Interviewer: The target is a DUF2487 family protein from Bacillaceae: MKWQAKEVDLYLQAREYVDTAIVPLIPISWGNELKSTVQMGEFITLISDELERQFKGRVFQFPPYTYLKSEKVEDRLTRINMLDDHLKEHGFDFIVYLTSDIDWKQIETEMKDTLLWIPSIPLEHMEPKYKQETLSNQIKQMLPIMTNKWQKPKNEEN

The starting design is a 66-residue minibinder: SLAERKRMASEYVAAIAEAAADFEEVLREDEEFGSGEEAEEDAKYIRGFLDFLKRFMDHLRAFIAQ

Co-folded model of the target and the binder:
């Protein structure tokens, strides 16, 4: 499901089945890194869209979580963990943060939920056919991570 | 309206079923070419997810039928 008004009525009717939040982490930075920072955000956006499409039904794609690359680690953790707490309060038993930024990976152990770190690929140089194939291959690498997390939900008993 | 909500639910069932078919193909590939404990565990997780999607689709179908 997507963060769109037209999907809200369906979500509210099926909340027990929409239990996984996808939160794309989009960096903002100026200077020599501006172009690569924009490319990273574009890549994460495409991955987020494809992840929602492939895991249609169970995942809810959230608006981008934007952050300054220069922010203090303690402020970053406080803000992201506050969002995490809020989402869990509202029935998102599984929360997955998507990033290509190594700075998030360095603090992963202090986060309350799953970080999926994906190496960024500059997509502007790819033909559309190879772009879609590249996205599909990245998603296949995330399949075990996503499905393994779902095997431990407290509300699903076999 | 109720009719519009039922139409959206029907479209969503179709979208879920289409996405599930991709996972069924992954499961078939794992069973055919995968070997050992890792492949068996991956197949178990994919089947669990597909079972979840089936329950979700059944929930939506029950709503559509009301």
């Amino acid at each position: 499901m997507k963060w769109q008004a037209k999907e809200v009525d369906l979500y509210l009717q099926a909340r027990e089945y929409v239990d996984t939040a996808i939160v794309p982490l989009i960096p903002i930075s100026w200077g020599n890194e501006l172009k690569s920072t924009v490319q990273m955000g574009e890549f994460i956006t495409l991955i987020s869209d494809e992840l929602e499409r492939q895991f249609k039904g169970r995942v809810f794609q959230f608006p981008p979580y934007t952050y300054l690359k220069s922010e203090k680690v303690e402020d970053r953790l406080t803000r992201i963990n506050m969002l995490d707490d809020h989402l869990k309060e509202h029935g998102f038993d599984f929360i997955v943060y998507l990033t290509s930024d190594i700075d998030w990976k360095q603090i992963e152990t202090e986060m309350k939920d799953t970080l999926l770190w994906i190496p960024s690929i500059p997509l502007e140089h790819m033909e559309p056919k190879y772009k879609q194939e590249t996205l599909s291959n990245q998603i296949k690498q995330m399949l075990p991570i996503m499905t393994n997390k779902w095997q431990k939900p407290k509300n699903e008993e076999n | 309206s109720l009719a519009e909500r039922k139409r959206m639910a029907s479209e969503y069932v179709a979208a879920i079923a289409e996405a599930a078919a991709d996972f069924e193909e992954v499961l078939r590939e794992d069973e055919e070419f995968g070997s050992g404990e890792e492949a068996e565990e991956d197949a178990k997780y994919i089947r669990g997810f597909l079972d979840f999607l089936k329950r979700f689709m059944d929930h939506l179908r029950a709503f559509i039928a009301q």

How does it sit?

Designer: All structures and binding effects here are computed predictions, not measurements. Binder helix 1 lays Y12, A15 and I16 against target loop residue K56, while F23 and V26 reach target L143. Helix 2 runs from Y45, near target T147, to F63, on target Q13.

Interviewer: Binder Y12 touches target M1, L10 and K56 and hydrogen-bonds to M1's backbone. Does Y12Q improve binding?

Designer: No, predicted binding is worse, and the binder has no reliable placement. Glutamine can hydrogen-bond, but probably cannot replace the ring's broad packing surface.

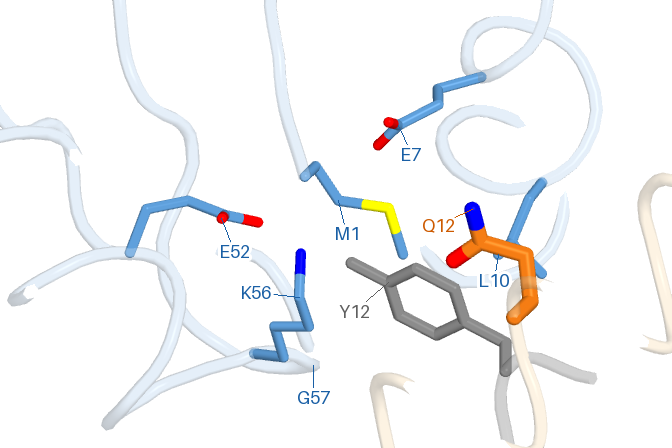
Y12Q is shown near target M1, L10 and K56, with the old side chain gray, the new one orange and target residues blue. Dashes in these pictures mark polar contacts in a single prediction; the text counts only contacts that most of the models share.

Interviewer: Y12F keeps the ring that meets those residues. Would you agree it beats the baseline?

Designer: I disagree; it is predicted to bind worse, again with an uncertain pose. Both substitutions together suggest that tyrosine's ring and hydroxyl each matter.

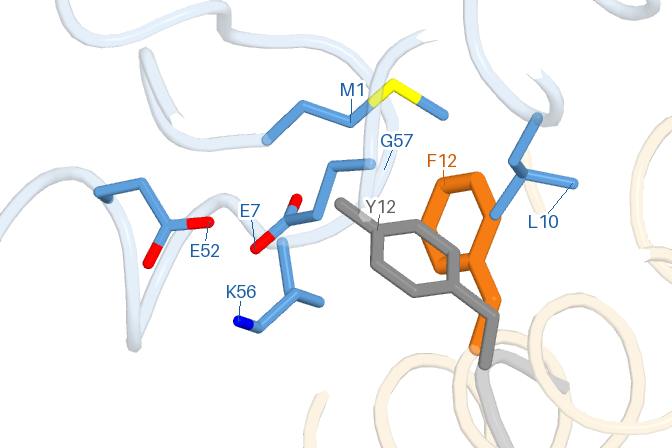
Y12F is overlaid on the earlier pose beside target M1, L10 and K56.

Interviewer: Binder H59 bonds to target Q13's backbone and touches Y17, while binder D42 and L60 graze target P144 and L10, respectively. True or false: D42E/H59N/L60F weakens binding.

Designer: False; predicted binding barely shifts. F60 covers target L10, Q13 and A14, but N59 loses the backbone bond, and E42 stays peripheral. Gain and loss may cancel, and the baseline stays.

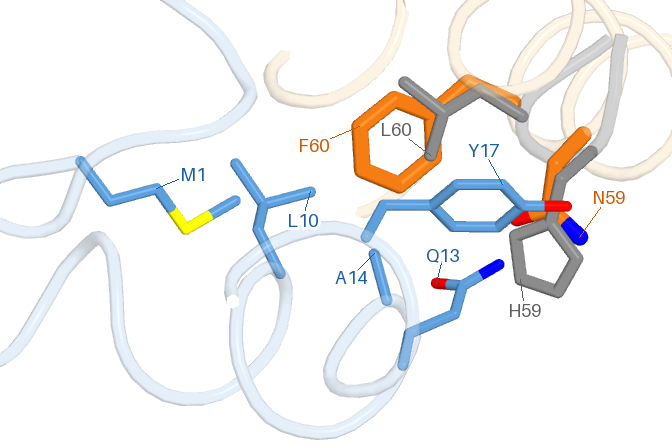
H59N and L60F appear with target L10, Q13, A14 and Y17.

Interviewer: Binder I16 meets target K56 and G57, and binder F56 meets target A14, Y17, V18 and G57. What is the net effect of I16M/F56L/L60Y?

Designer: A predicted loss of binding. With three mutations and no dependable pose, I cannot single out a cause.

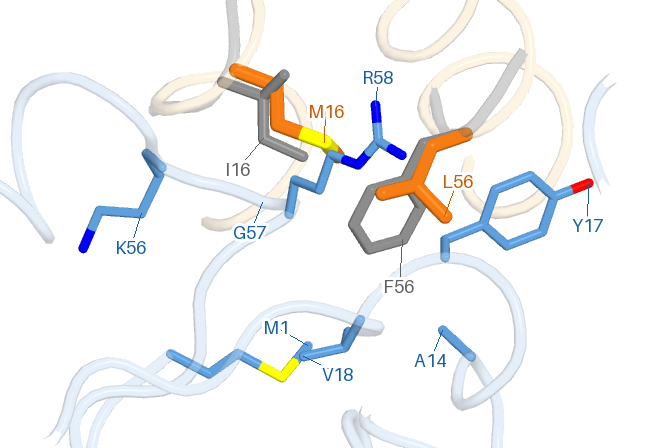
I16M and F56L are overlaid on the earlier pose near target Y17, K56 and G57.

Interviewer: Binder F23 rests against target Q54, F55 and L143. Is F23L a good or bad idea?

Designer: Bad; expected binding drops and the placement becomes uncertain. Leucine may give up aromatic packing without offering another interaction in return.

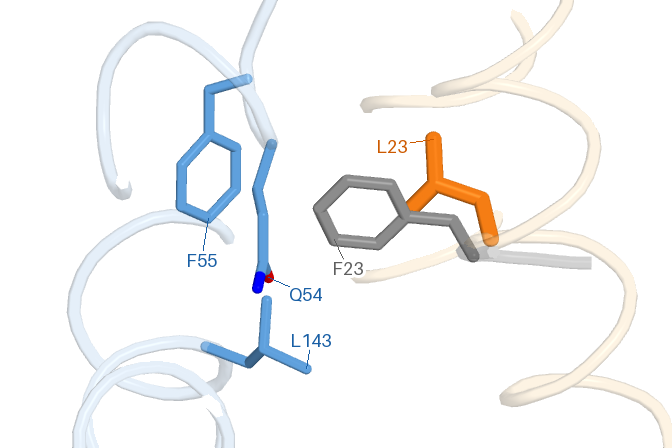
F23L is overlaid on the earlier pose beside target Q54, F55 and L143.

Interviewer: On helix 2, F52 lies against target Y17 and R58. Does F52H make a better binder?

Designer: Yes, predicted binding goes up, and this becomes the baseline. H52 keeps both contacts and hydrogen-bonds to target Y17's backbone, while binder L53 reaches target G57. Histidine probably suits the site because it combines a flat ring with polar nitrogens.

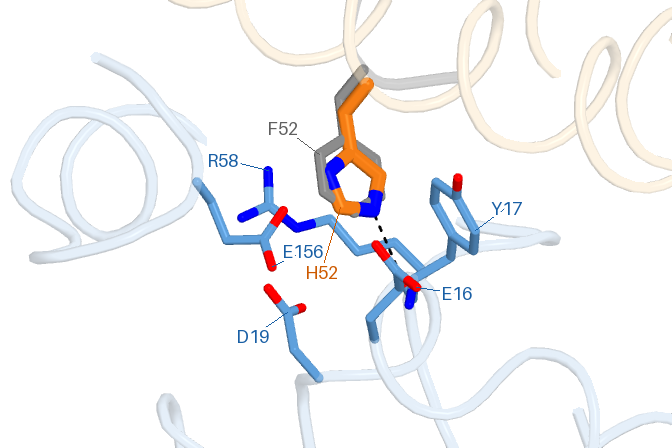
F52H is shown with target Y17 and R58.

Interviewer: Binder M8 now only brushes target K6. Suppose I claim M8E binds better.

Designer: I disagree; the prediction is about equal, so M8 stays. Glutamate also only skims that lysine, apparently too loosely for their opposite charges to help.

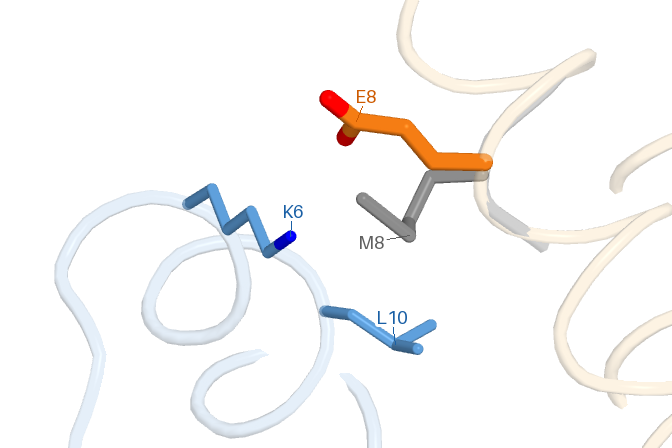
M8E appears beside target K6 and L10.

Interviewer: Binder H59 still bonds to target Q13's backbone and leans on Y17. True or false: H59L weakens binding.

Designer: False; modelled binding hardly moves, and H59 stays. Leucine contacts target A14 and Y17, and binder R55 also reaches that tyrosine. The added packing may offset the lost bond.

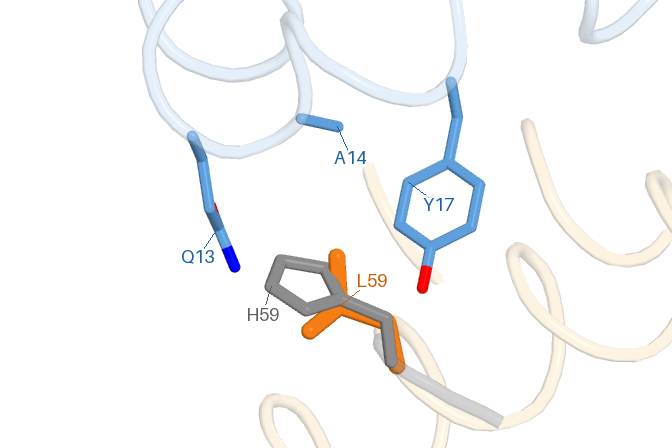
H59L is shown with target Q13, A14 and Y17.

Interviewer: Binder A15 sits against target K56. What does A15V do overall?

Designer: It gives a net loss in predicted binding. Valine touches the same lysine, so the contacts don't explain it. Its branching near the backbone may suit the helix less well.

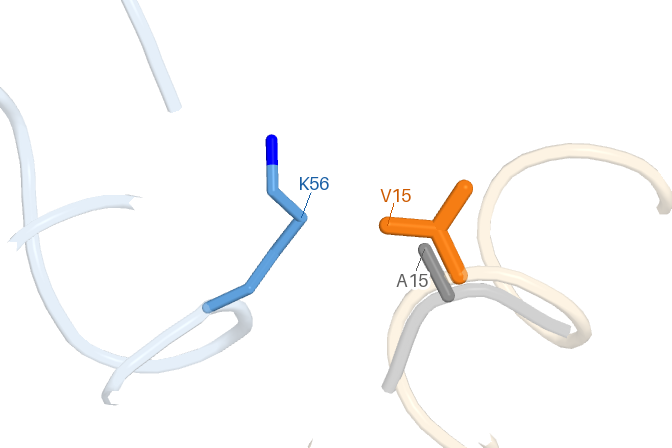
A15V appears beside target K56.

Interviewer: Near the binder's end, F63 rests on target Q13. Is F63I a good or bad move?

Designer: Neither; expected binding holds steady, so F63 stays. Isoleucine only grazes target L10 and Q13, and binder Y12 switches its hydrogen bond from target M1 to E7. The ring at 63 seems dispensable.

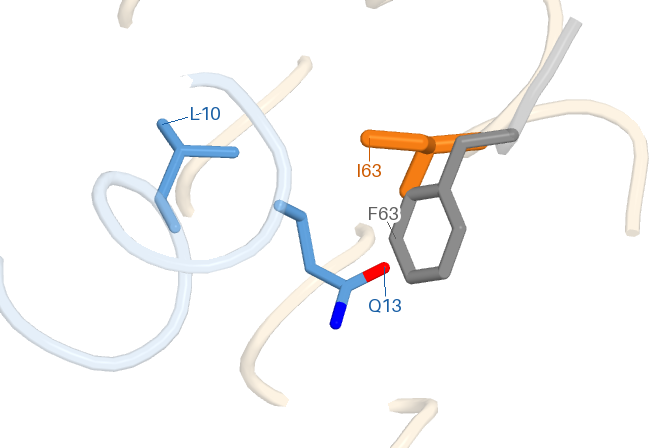
F63I is shown with target L10 and Q13.

Interviewer: In this baseline, binder F23 touches target F55 and L143. Does F23T improve binding?

Designer: Yes, predicted binding rises greatly, and T23 is carried forward. It hydrogen-bonds to target Q54, while binder V26 and F49 gain packing on target L143 and T147, respectively. A small polar residue may let the helices settle closer while supplying a bond that leucine cannot.

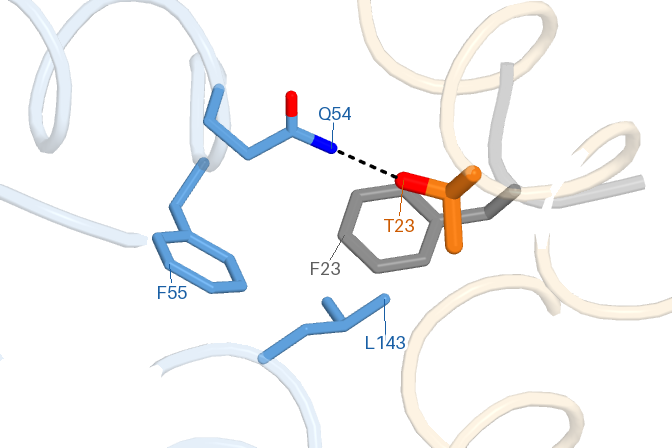
F23T appears with target Q54, F55 and L143.

Interviewer: Binder Y45 lies across target T147, N148 and Q151. Agree or disagree: Y45S beats the baseline.

Designer: Agree, it is predicted to bind better and becomes the baseline. Serine keeps those neighbours and hydrogen-bonds to target T147, which binder I46 now touches too. Binder D42 meets target P144 and bonds to N148. Removing bulk probably lets helix 2 approach this target helix.

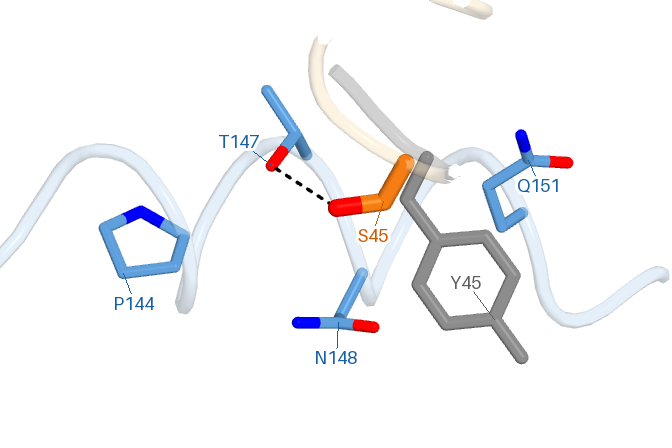
Y45S is shown beside target P144, T147, N148 and Q151.

Interviewer: Back to binder A15, against target K56. True or false: A15E weakens binding.

Designer: False; computed binding is little changed, and the baseline stands. Glutamate forms a salt bridge with that lysine, but the cost of drawing both charges out of water may cancel the benefit.

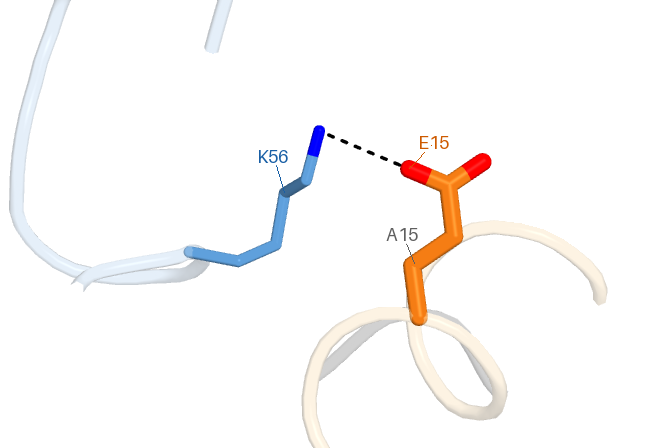
A15E appears next to target K56.

Interviewer: Binder A15 touches target K56, binder D30 has no stable partner, and binder F56 covers target A14, Y17, V18 and G57. What is the net effect of A15E/D30I/F56L?

Designer: A predicted gain, so all three enter the baseline. E15 touches target K56, I30 makes no lasting contact, and L56 keeps its neighbours except target V18. Binder A19, T23 and L60 gain packing, while M8 and Y12 lose some contacts, including Y12's bond to target M1. A15E alone is neutral, but that doesn't establish which mutation or combination helps.

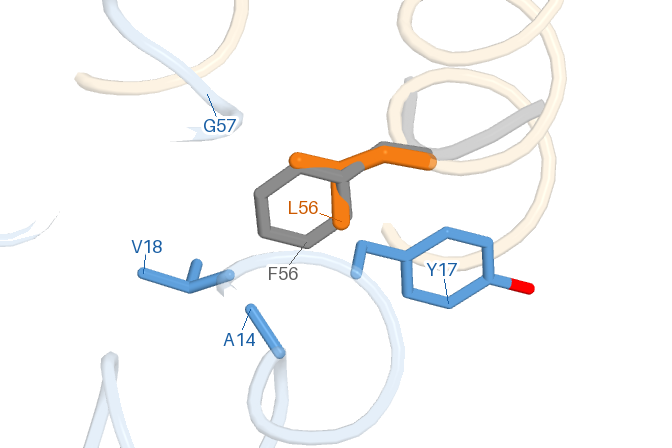
F56L is shown with target A14, Y17, V18 and G57.

Interviewer: Binder T23 now bonds to target Q54 and touches L143. Is T23H a good or bad idea?

Designer: Bad; predicted affinity falls. Histidine lies against target Q54 and F55 without the bond, and binder V26 and I46 lose target L143. A ring here probably holds the surfaces apart.

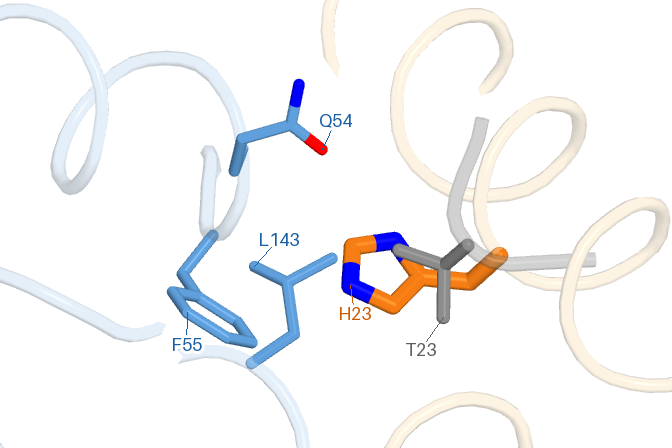
T23H appears with target Q54, F55 and L143.

Interviewer: Binder F49 nestles among target F55, R58, T147 and W150. Does F49W strengthen binding?

Designer: No, predicted binding is far worse. Tryptophan keeps those neighbours, but binder A19 loses target Q54, and binder T23 and I46 lose target L143. The larger ring seems to pry the adjacent interface open.

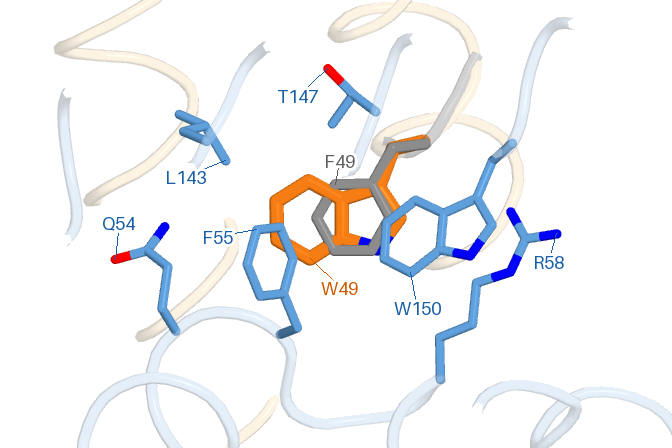
F49W is shown among target F55, R58, T147 and W150.

Interviewer: Binder D42 and S45 bond to target N148 and T147, respectively, and binder F49 fills that same pocket. Would you agree that the D42N/S45A/F49L variant binds better?

Designer: I disagree; modelled binding is worse. N42 keeps its bond but loses packing on target P144, A45 lacks the bonding hydroxyl, and L49 meets the same partners with a smaller surface. Any of these could contribute.

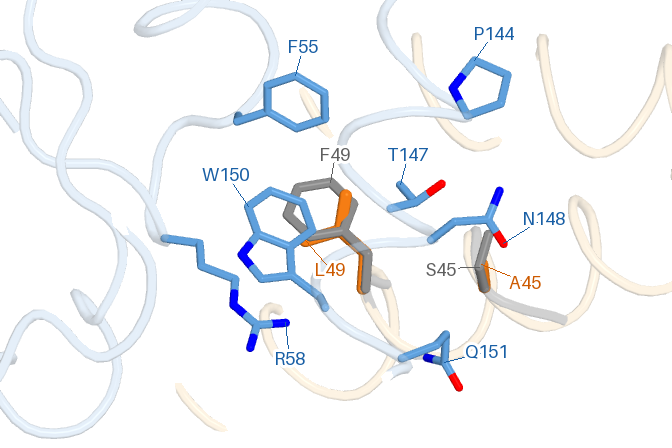
S45A and F49L appear with target F55, R58, T147, N148 and W150.

Interviewer: Which design ranks best overall?

Designer: The A15E/F23T/D30I/Y45S/F52H/F56L variant, which has a confidently modelled interface and is predicted to bind far better than the start: SLAERKRMASEYVAEIAEAAADTEEVLREIEEFGSGEEAEEDAKSIRGFLDHLKRLMDHLRAFIAQ

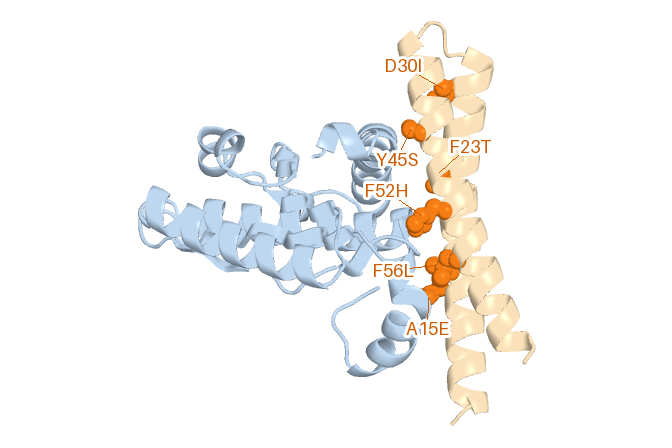
The final complex shows the target in pale blue and the binder in pale orange, with side chains that differ from the start as orange spheres.

Interviewer: What does this target want from a binder?

Designer: The predictions favor two aromatic anchors on the binder: tyrosine at 12, against target M1, L10 and K56, and phenylalanine at 49, among target F55, R58 and W150. They favor small hydroxyl-bearing residues at 23 and 45, bonding to target Q54 and T147, and histidine at 52, reaching target Y17's backbone. Leucine fits at 56, though its own contribution is unresolved, and positions 8, 59 and 63 tolerate the substitutions tried.

They argue against replacing Y12, valine at 15, leucine or rings at 23, tyrosine at 45 and especially tryptophan at 49. Along the target helix from L143 to Q151, a side chain seems to do best when it makes its own contact and leaves its neighbours room to make theirs.